Student: One residue stands out at this site: a tryptophan on a strand of the target, a nuclear transport factor 2 family protein from unclassified Enterococcus. The design facing it is a 63-residue minibinder. Here are the starting sequences.
Target: MKKSEETMVLMAYRNHYRWMIEADIEKLEQSLAPTFFLQHMSGLKQEKAVWLAEIASGGMNYLASHEDWVDTKIEGEKAELVGRNKVEAIIHENQGTWRLQLKMSFEKINGQWIILQAIASMY
Starting binder: QDFEEAFKYFKELVDNGIPLNDKTFKIFKDYIKENMPEEDLENLLFEFYIFFNYKKDQQKKKQ

Modelled complex:
């Protein structure tokens, strides 16, 4: 049971990266809480609608990702994940590769692990 | 810690009405390149690109 839930949370994280790269806005929208935000290292909190619009417009264009490390902790219907990926992206016409750490909070809602928020840092 | 101070500085300038254009983009970008550790530059520049364009878009929406 716990192993199965850890696998589901890990898959939610890996699907998040897949859908960012595919720019699958519908899947991303369905995987995020209505109150979702991404907190950047600059202190900027990008709310869900703004973040999705950046991906949809190509302002934030994710090209590839390589997972270096991931860890999960689950307590009931809540989970925390810290993941480290090397991400290739074009950000407002500036291409590069960056070491991205995401700390994600999840809640299981109707059998699905929904992402509540993400906090970005570098590693 | 130095990057937190840089972004606090950029935020203060933006809040005080500095125009967000190619000139200010270059000024902020050059500040990062000149003042941050080389090993961190790529990541900090990505964070800067996100920050600058977000603030620029906010200025457009208020007009």
């Amino acid at each position: 049971m716990k192993k199965s839930e850890e696998t589901m949370v890990l898959m939610a994280y890996r699907n998040h990266y897949r859908w960012m790269i595919e720019a699958d806005i519908e899947k991303l929208e369905q995987s995020l809480a209505p109150t979702f935000f991404l907190q950047h290292m600059s202190g900027l909190k990008q709310e869900k609608a703004v973040w999705l619009a950046e991906i949809a417009s190509g302002g934030m264009n994710y090209l590839a990702s390589h997972e270096d490390w991931v860890d999960t902790k689950i307590e009931g219907e809540k989970a925390e994940l810290v993941g480290r990926n090397k991400v290739e992206a074009i950000i407002h016409e500036n291409q590069g590769t960056w070491r991205l750490q995401l700390k994600m909070s999840f809640e299981k809602i109707n059998g699905q692990w929904i992402i509540l928020q993400a906090i970005a840092s570098m590693y | 810690q130095d990057f937190e101070e840089a972004f606090k500085y950029f935020k203060e300038l933006v809040d005080n009405g500095i125009p967000l254009n190619d000139k200010t983009f270059k000024i902020f970008k050059d500040y990062i390149k000149e003042n941050m550790p080389e090993e961190d530059l790529e990541n900090l520049l990505f964070e800067f690109y996100i920050f600058f364009n977000y603030k620029k878009d906010q200025q457009k929406k208020k007009q």
What meets that tryptophan?

Tutor: It is target Trp98, and binder residues Asn43 and Phe46 pack against it, both from helix 3. That helix supplies most of the interface, while Phe3 and Phe7 on helix 1 reach the target's Met41 and Ser42. The poses and the verdicts are both computed estimates of interface quality; no experiment stands behind them.

Student: The first variant is F51Q + D57M, both on helix 3. Phe51 packs on target Ser42, and Asp57 sits near target Glu54, negative beside negative. What happens?

Tutor: Predicted affinity decreases, so the reference stays. The model settles on no reliable pose, leaving no new contacts to read. Removing a like charge looks sensible on paper, so the contacts don't explain the loss, and the two substitutions can't be separated.

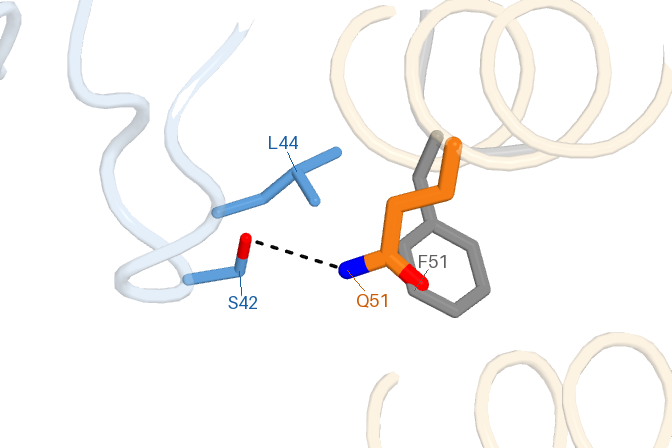
F51Q in close-up, with the old side chain gray, the new one orange, and target residues Ser42 and Leu44 blue. Only one of the repeated predictions is pictured each time, with dashes for its possible hydrogen bonds; the description keeps to bonds found in a majority of the models.

Student: Next, E42I + Y54W on helix 3. Glu42 packs on target Thr97 and its side chain hydrogen-bonds to that residue's backbone. Tyr54 packs on the target's Leu44, Gln46 and Val50.

Tutor: The modelled interface deteriorates, and the reference is unchanged. Again the pose is too uncertain to interpret. One plausible cost is at position 42, since isoleucine's side chain cannot form a hydrogen bond.

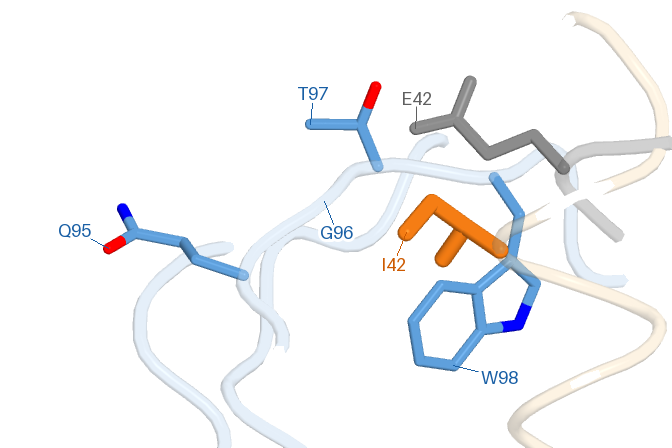
E42I in close-up, with target residues Gln95, Gly96, Thr97 and Trp98.

Student: What about F25N + N53L? Phe25, on helix 2, only grazes target Asn94, while Asn53 on helix 3 packs on target His92.

Tutor: This pair also lowers predicted affinity and is dropped. No trustworthy pose emerges, and the earlier contacts don't show which substitution matters.

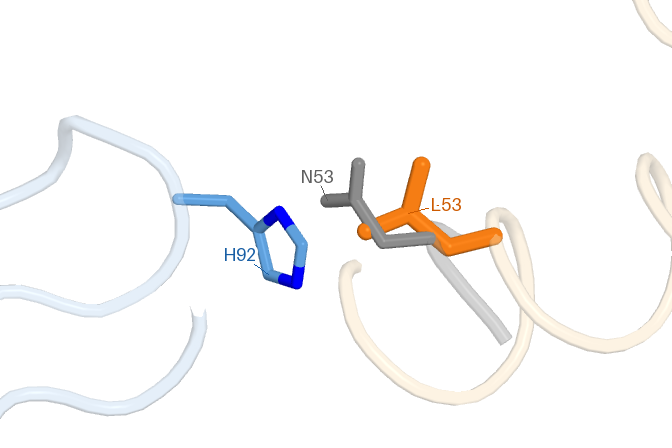
N53L in close-up, with target residue His92.

Student: Now a single substitution on helix 1, F7I. Phe7 packs on target Ser42.

Tutor: Predicted affinity increases, and F7I becomes part of the reference. Ile7 still packs on target Ser42. Around it, Phe3 now reaches Ser42 too, Glu42 touches target Gly96, and Asn43 touches target Arg99. The smaller side chain may let its neighbours settle closer.

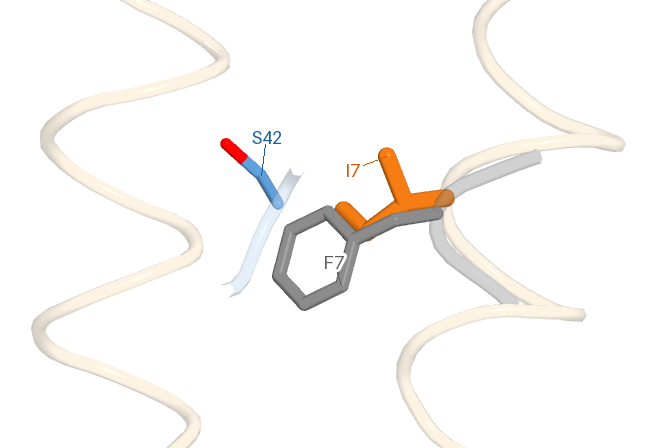
F7I in close-up, with target residue Ser42.

Student: On that reference, N43A + E47L changes two helix 3 residues. Asn43 packs on the target's Trp98, Arg99 and Met122, and its side chain hydrogen-bonds to the Arg99 backbone. Glu47 packs on target Met41 and hydrogen-bonds to its backbone.

Tutor: The modelled interface deteriorates sharply, so neither is kept. The new pose is unreliable, but alanine and leucine both lack the polar groups for those hydrogen bonds, which probably contributes.

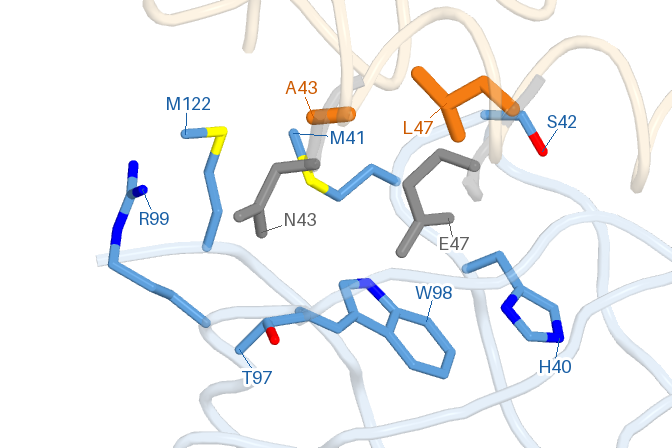
N43A and E47L laid onto the earlier design's pose, with target residues His40, Met41, Ser42, Thr97, Trp98, Arg99 and Met122.

Student: F46L comes alone. Phe46, on helix 3, packs on the target's Ala89, Ile91, Gln95, Gly96 and Trp98.

Tutor: Predicted affinity decreases by a large margin, and Phe46 stays. With one substitution, the drop belongs to it, at least in this background. No dependable pose shows the new contacts; leucine's smaller, ringless side chain may fill the space less well.

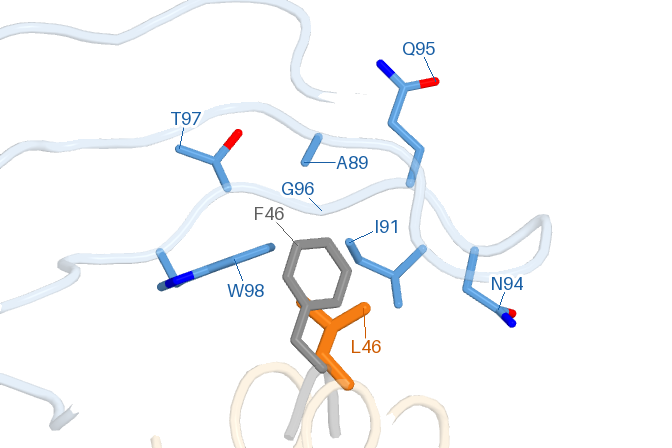
F46L in close-up, with target residues Ala89, Ile91, Asn94, Gln95, Gly96, Thr97 and Trp98.

Student: E39L is also single, near the start of helix 3. Glu39 only grazes target Arg99.

Tutor: Here too the predicted loss is large, and the reference holds. The pose is uncertain. Losing a negative charge near a positive arginine could hurt, though so slight a contact hardly accounts for the size of the drop.

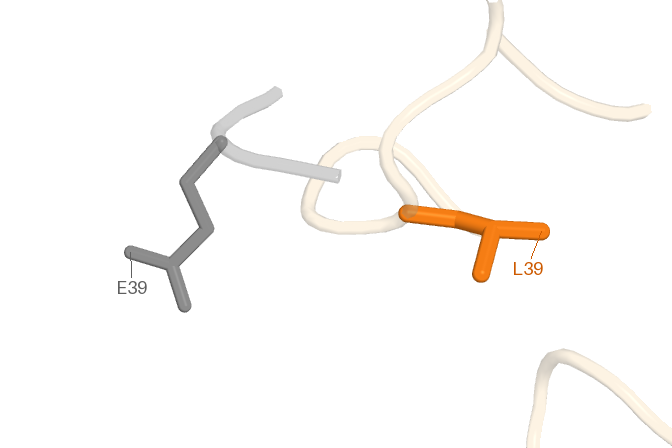
E39L laid onto the earlier design's pose, with no target residue close enough to be drawn.

Student: E42D + E47D keeps both charges but shortens both side chains. Glu42 packs on target Gly96 and Thr97 and bonds to the Thr97 backbone; Glu47 packs on target Met41 and bonds to its backbone.

Tutor: The modelled interface deteriorates, and both glutamates remain. Asp47 keeps its bond to the Met41 backbone and adds hydrogen bonds to target Ser42, but Asp42 merely brushes target Thr97 and Trp98. Binder Asp40 also loses a salt bridge with target Arg99. Aspartate is probably too short at position 42.

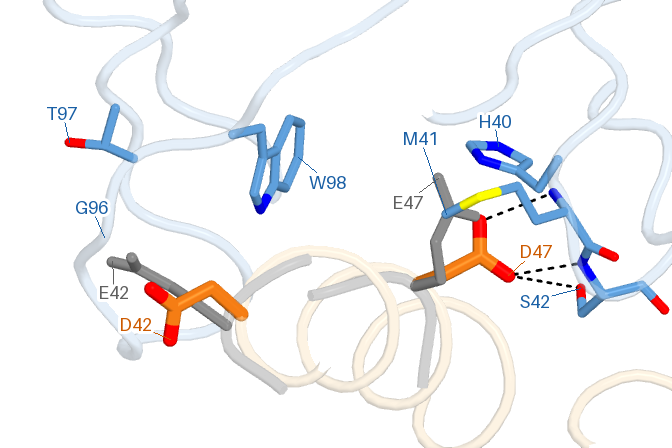
E47D and E42D in close-up, with target residues His40, Met41, Ser42, Gly96, Thr97 and Trp98.

Student: F46L returns, now as F46L + K55Y. Phe46 has the same contacts as before, and Lys55, late in helix 3, has no steady contact with the target.

Tutor: Predicted affinity increases by a large margin, and both substitutions join the reference beside Ile7. Leu46 packs on the target's Ile91, Gly96, Thr97 and Trp98, while Tyr55 packs on target Leu44. Phe3 and Phe51 lose their contacts with target Met41 and Ser42. Since F46L alone fell sharply, the gain depends on having Tyr55 too, perhaps through its added aromatic contact. K55Y alone is untested.

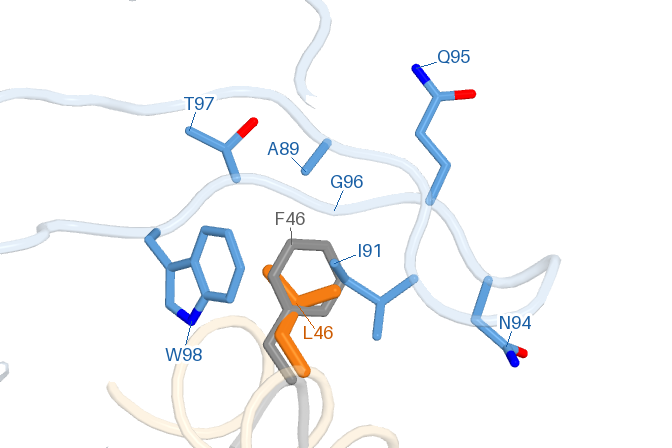
F46L in close-up, with target residues Ala89, Ile91, Asn94, Gln95, Gly96, Thr97 and Trp98.

Student: I7F + N43M restores the original Phe7 and changes Asn43. Ile7 packs on target Ser42; Asn43 packs on the target's Trp98, Arg99 and Met122 and bonds to the Arg99 backbone.

Tutor: The modelled interface improves, and both are carried forward. Phe7 packs on Ser42 as Ile7 did. Met43 gives up the hydrogen bond but packs on target Met41 as well as Trp98, Arg99 and Met122. Phe3 now packs on target Met41 and Met122. A longer hydrophobic side chain seems to suit this greasy patch, though the pair shares the credit.

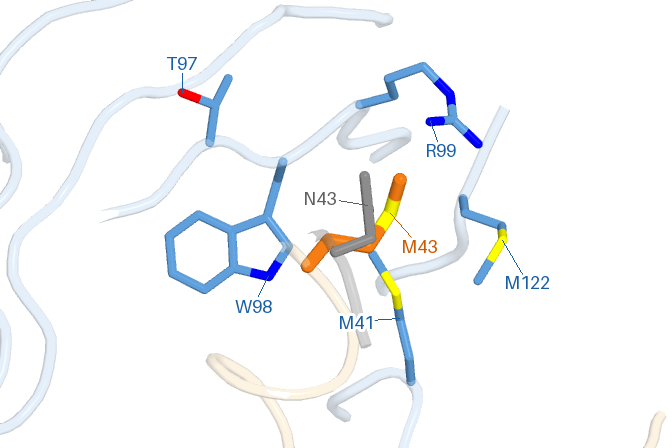
N43M in close-up, with target residues Met41, Thr97, Trp98, Arg99 and Met122.

Student: F7L + E47R, then. Phe7 packs on target Ser42. Glu47 packs on target Met41 and hydrogen-bonds to its backbone and to target Trp98.

Tutor: Predicted affinity drops steeply, and the reference stands. No pose is firm enough to show new contacts. Arginine reverses the charge and is longer, so it may not replace glutamate's hydrogen bonds, but Leu7 could share the blame.

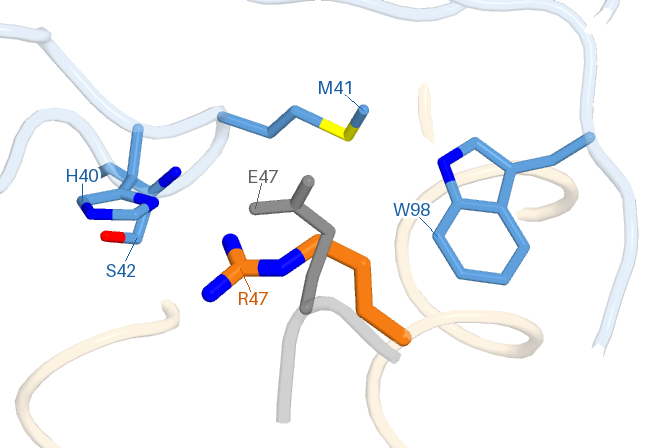
E47R in close-up, with target residues His40, Met41, Ser42 and Trp98.

Student: E42M + Y54L adds greasy side chains. Glu42 packs on target Gly96 and bonds to the Thr97 backbone. Tyr54 packs on the target's Leu44, Glu47 and Val50 and hydrogen-bonds to that Glu47.

Tutor: The modelled interface deteriorates badly, so neither is kept. Met42 actually touches more: target Ile91, Asn94, Gln95, Gly96, Thr97 and Trp98. Leu54 keeps only target Leu44, the binder shifts, and Asp40 loses its salt bridge with target Arg99. Extra packing apparently doesn't repay the lost polar contacts.

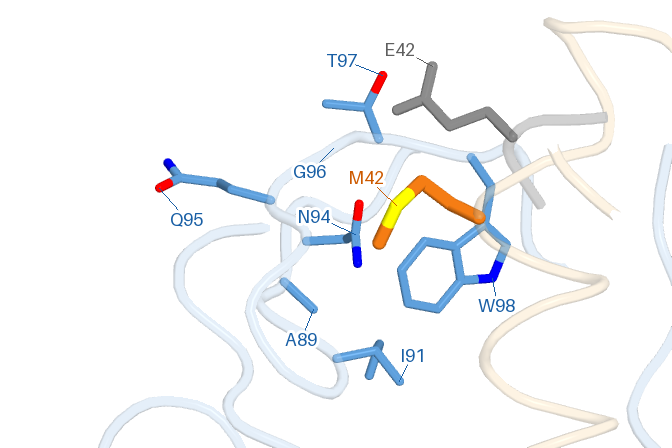
E42M in close-up, with target residues Ala89, Ile91, Asn94, Gln95, Gly96, Thr97 and Trp98.

Student: N53G + Y54Q? Asn53 packs on target His92 and hydrogen-bonds to it and to target Glu54; Tyr54 has the contacts you just gave.

Tutor: Another large predicted loss, and the reference is kept. Gly53 barely meets His92. Gln54 bonds to target Gln46 and packs on it, Val50 and Glu54, but misses target Leu44. The binder shifts and the Asp40 salt bridge goes. Glycine has no side chain to replace asparagine's bonds, a likely part of the cost.

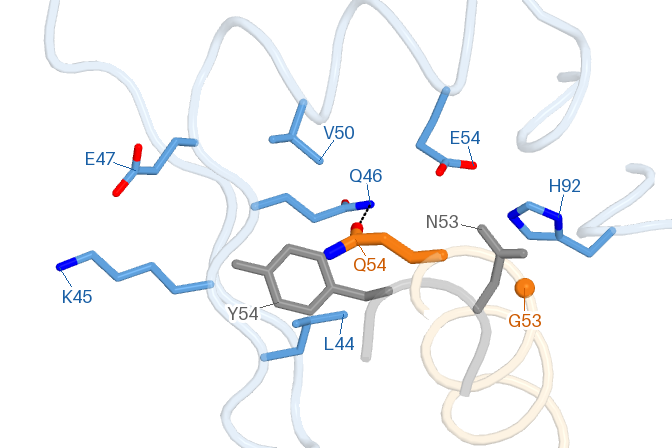
Y54Q and N53G in close-up, with target residues Leu44, Lys45, Gln46, Glu47, Val50, Glu54 and His92.

Student: E42L + M43W puts a large aromatic near target Trp98. Glu42 makes its usual Gly96 and Thr97 contacts, and Met43 packs on the target's Met41, Trp98, Arg99 and Met122.

Tutor: Predicted affinity decreases strongly; the reference is untouched. Trp43 still packs on Met41, Trp98 and Met122 but not Arg99. Leu42 packs on Gly96 without the hydrogen bond, and Asp40's salt bridge is lost. Tryptophan's bulk may disturb its neighbours, though Leu42 confuses the picture.

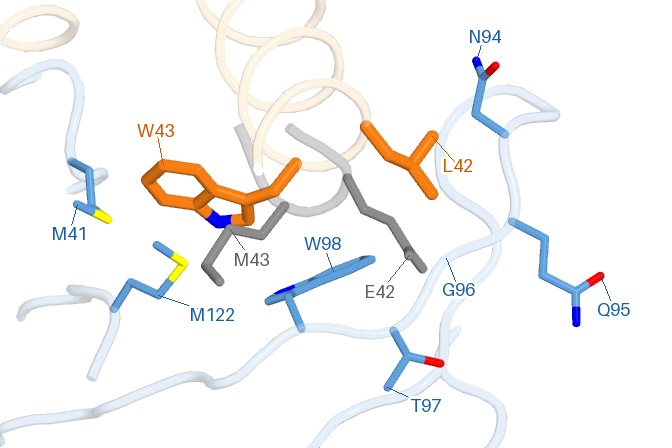
M43W and E42L in close-up, with target residues Met41, Asn94, Gln95, Gly96, Thr97, Trp98 and Met122.

Student: L46G + Y54I. Leu46 packs on the target's Ile91, Gly96, Thr97 and Trp98, and Tyr54 on Leu44, Glu47 and Val50, with its bond to Glu47.

Tutor: The modelled interface deteriorates heavily, and both originals stay. Gly46 only grazes target Ile91 and Asn94. Ile54 packs on target Leu44, Gln46 and Val50 but lacks the hydrogen bond. Losing the whole side chain at 46 probably leaves target Trp98 poorly covered.

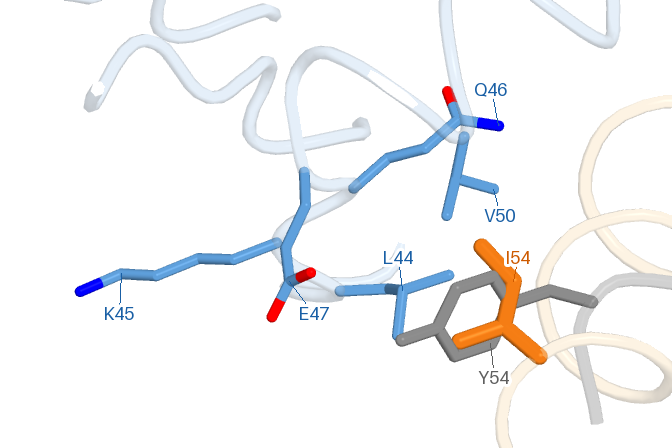
Y54I in close-up, with target residues Leu44, Lys45, Gln46, Glu47 and Val50.

Student: F3L + D40E spans helices 1 and 3. Phe3 packs on target Met41 and Met122, and Asp40 forms the salt bridge with target Arg99.

Tutor: Predicted affinity decreases, and the reference remains. Leu3 keeps only Met41. Glu40 packs on Met122 without the salt bridge, so the same charge on a longer side chain seems not to substitute here.

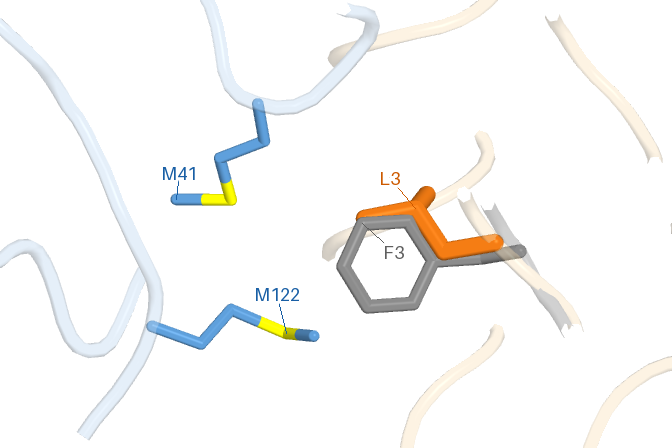
F3L in close-up, with target residues Met41 and Met122.

Student: And D40G alone, removing that salt bridge?

Tutor: The modelled interface deteriorates, so Asp40 stays. Gly40 has no steady contact with the target, and Glu47 loses its bond to the target's Met41 backbone. Missing the negative charge opposite Arg99 is the likeliest reason.

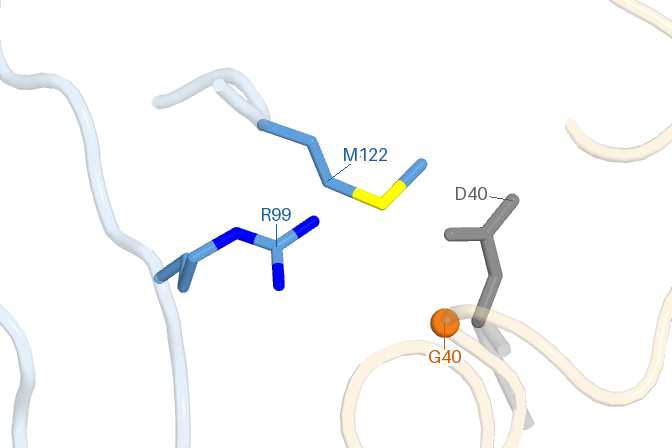
D40G in close-up, with target residues Arg99 and Met122.

Student: Which design finishes best?

Tutor: The reference from I7F + N43M, predicted to be far better than the start. It differs from the start by N43M, F46L and K55Y.
Final binder: QDFEEAFKYFKELVDNGIPLNDKTFKIFKDYIKENMPEEDLEMLLLEFYIFFNYYKDQQKKKQ

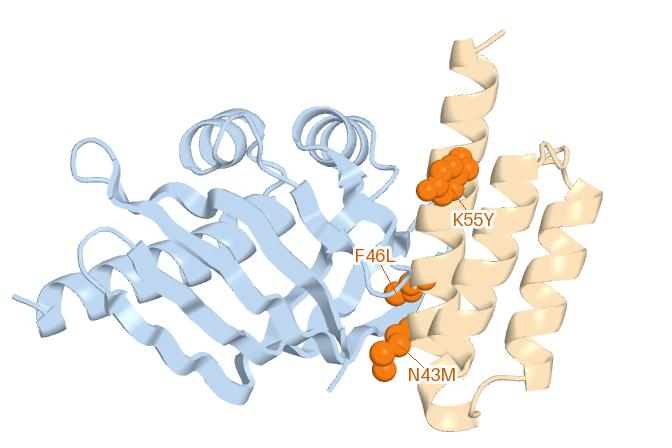
The whole final complex, target pale blue and binder pale orange, with the side chains that differ from the start as orange spheres.

Student: So what does this target want from a binder?

Tutor: The predictions favor a helix that covers target Trp98 with hydrophobic side chains and surrounds it with well-placed polar ones. Position 43 favors methionine; alanine and tryptophan both appear in losing pairs. Position 46 favors leucine, but only with Tyr55 present, and glycine there looks poor.

Asp40 suits target Arg99: glycine alone loses, and glutamate loses alongside F3L. Keep Glu39 as well, though its contacts don't say why. Glu42 and Glu47 serve the backbones of target Thr97 and Met41, and every replacement tried lost, always in a pair. The same caution covers Tyr54, which combines packing with a hydrogen bond, and Asn53 beside target His92.

On helix 1, Phe3 is favored over leucine, again from a pair. Position 7 is open, since phenylalanine and isoleucine each appear in improving variants. Asp57 still sits near target Glu54, and its one replacement, made with F51Q, didn't help. Above all, avoid trading polar contacts for extra grease: Met42 touched more of the target, yet its variant was predicted to be far worse.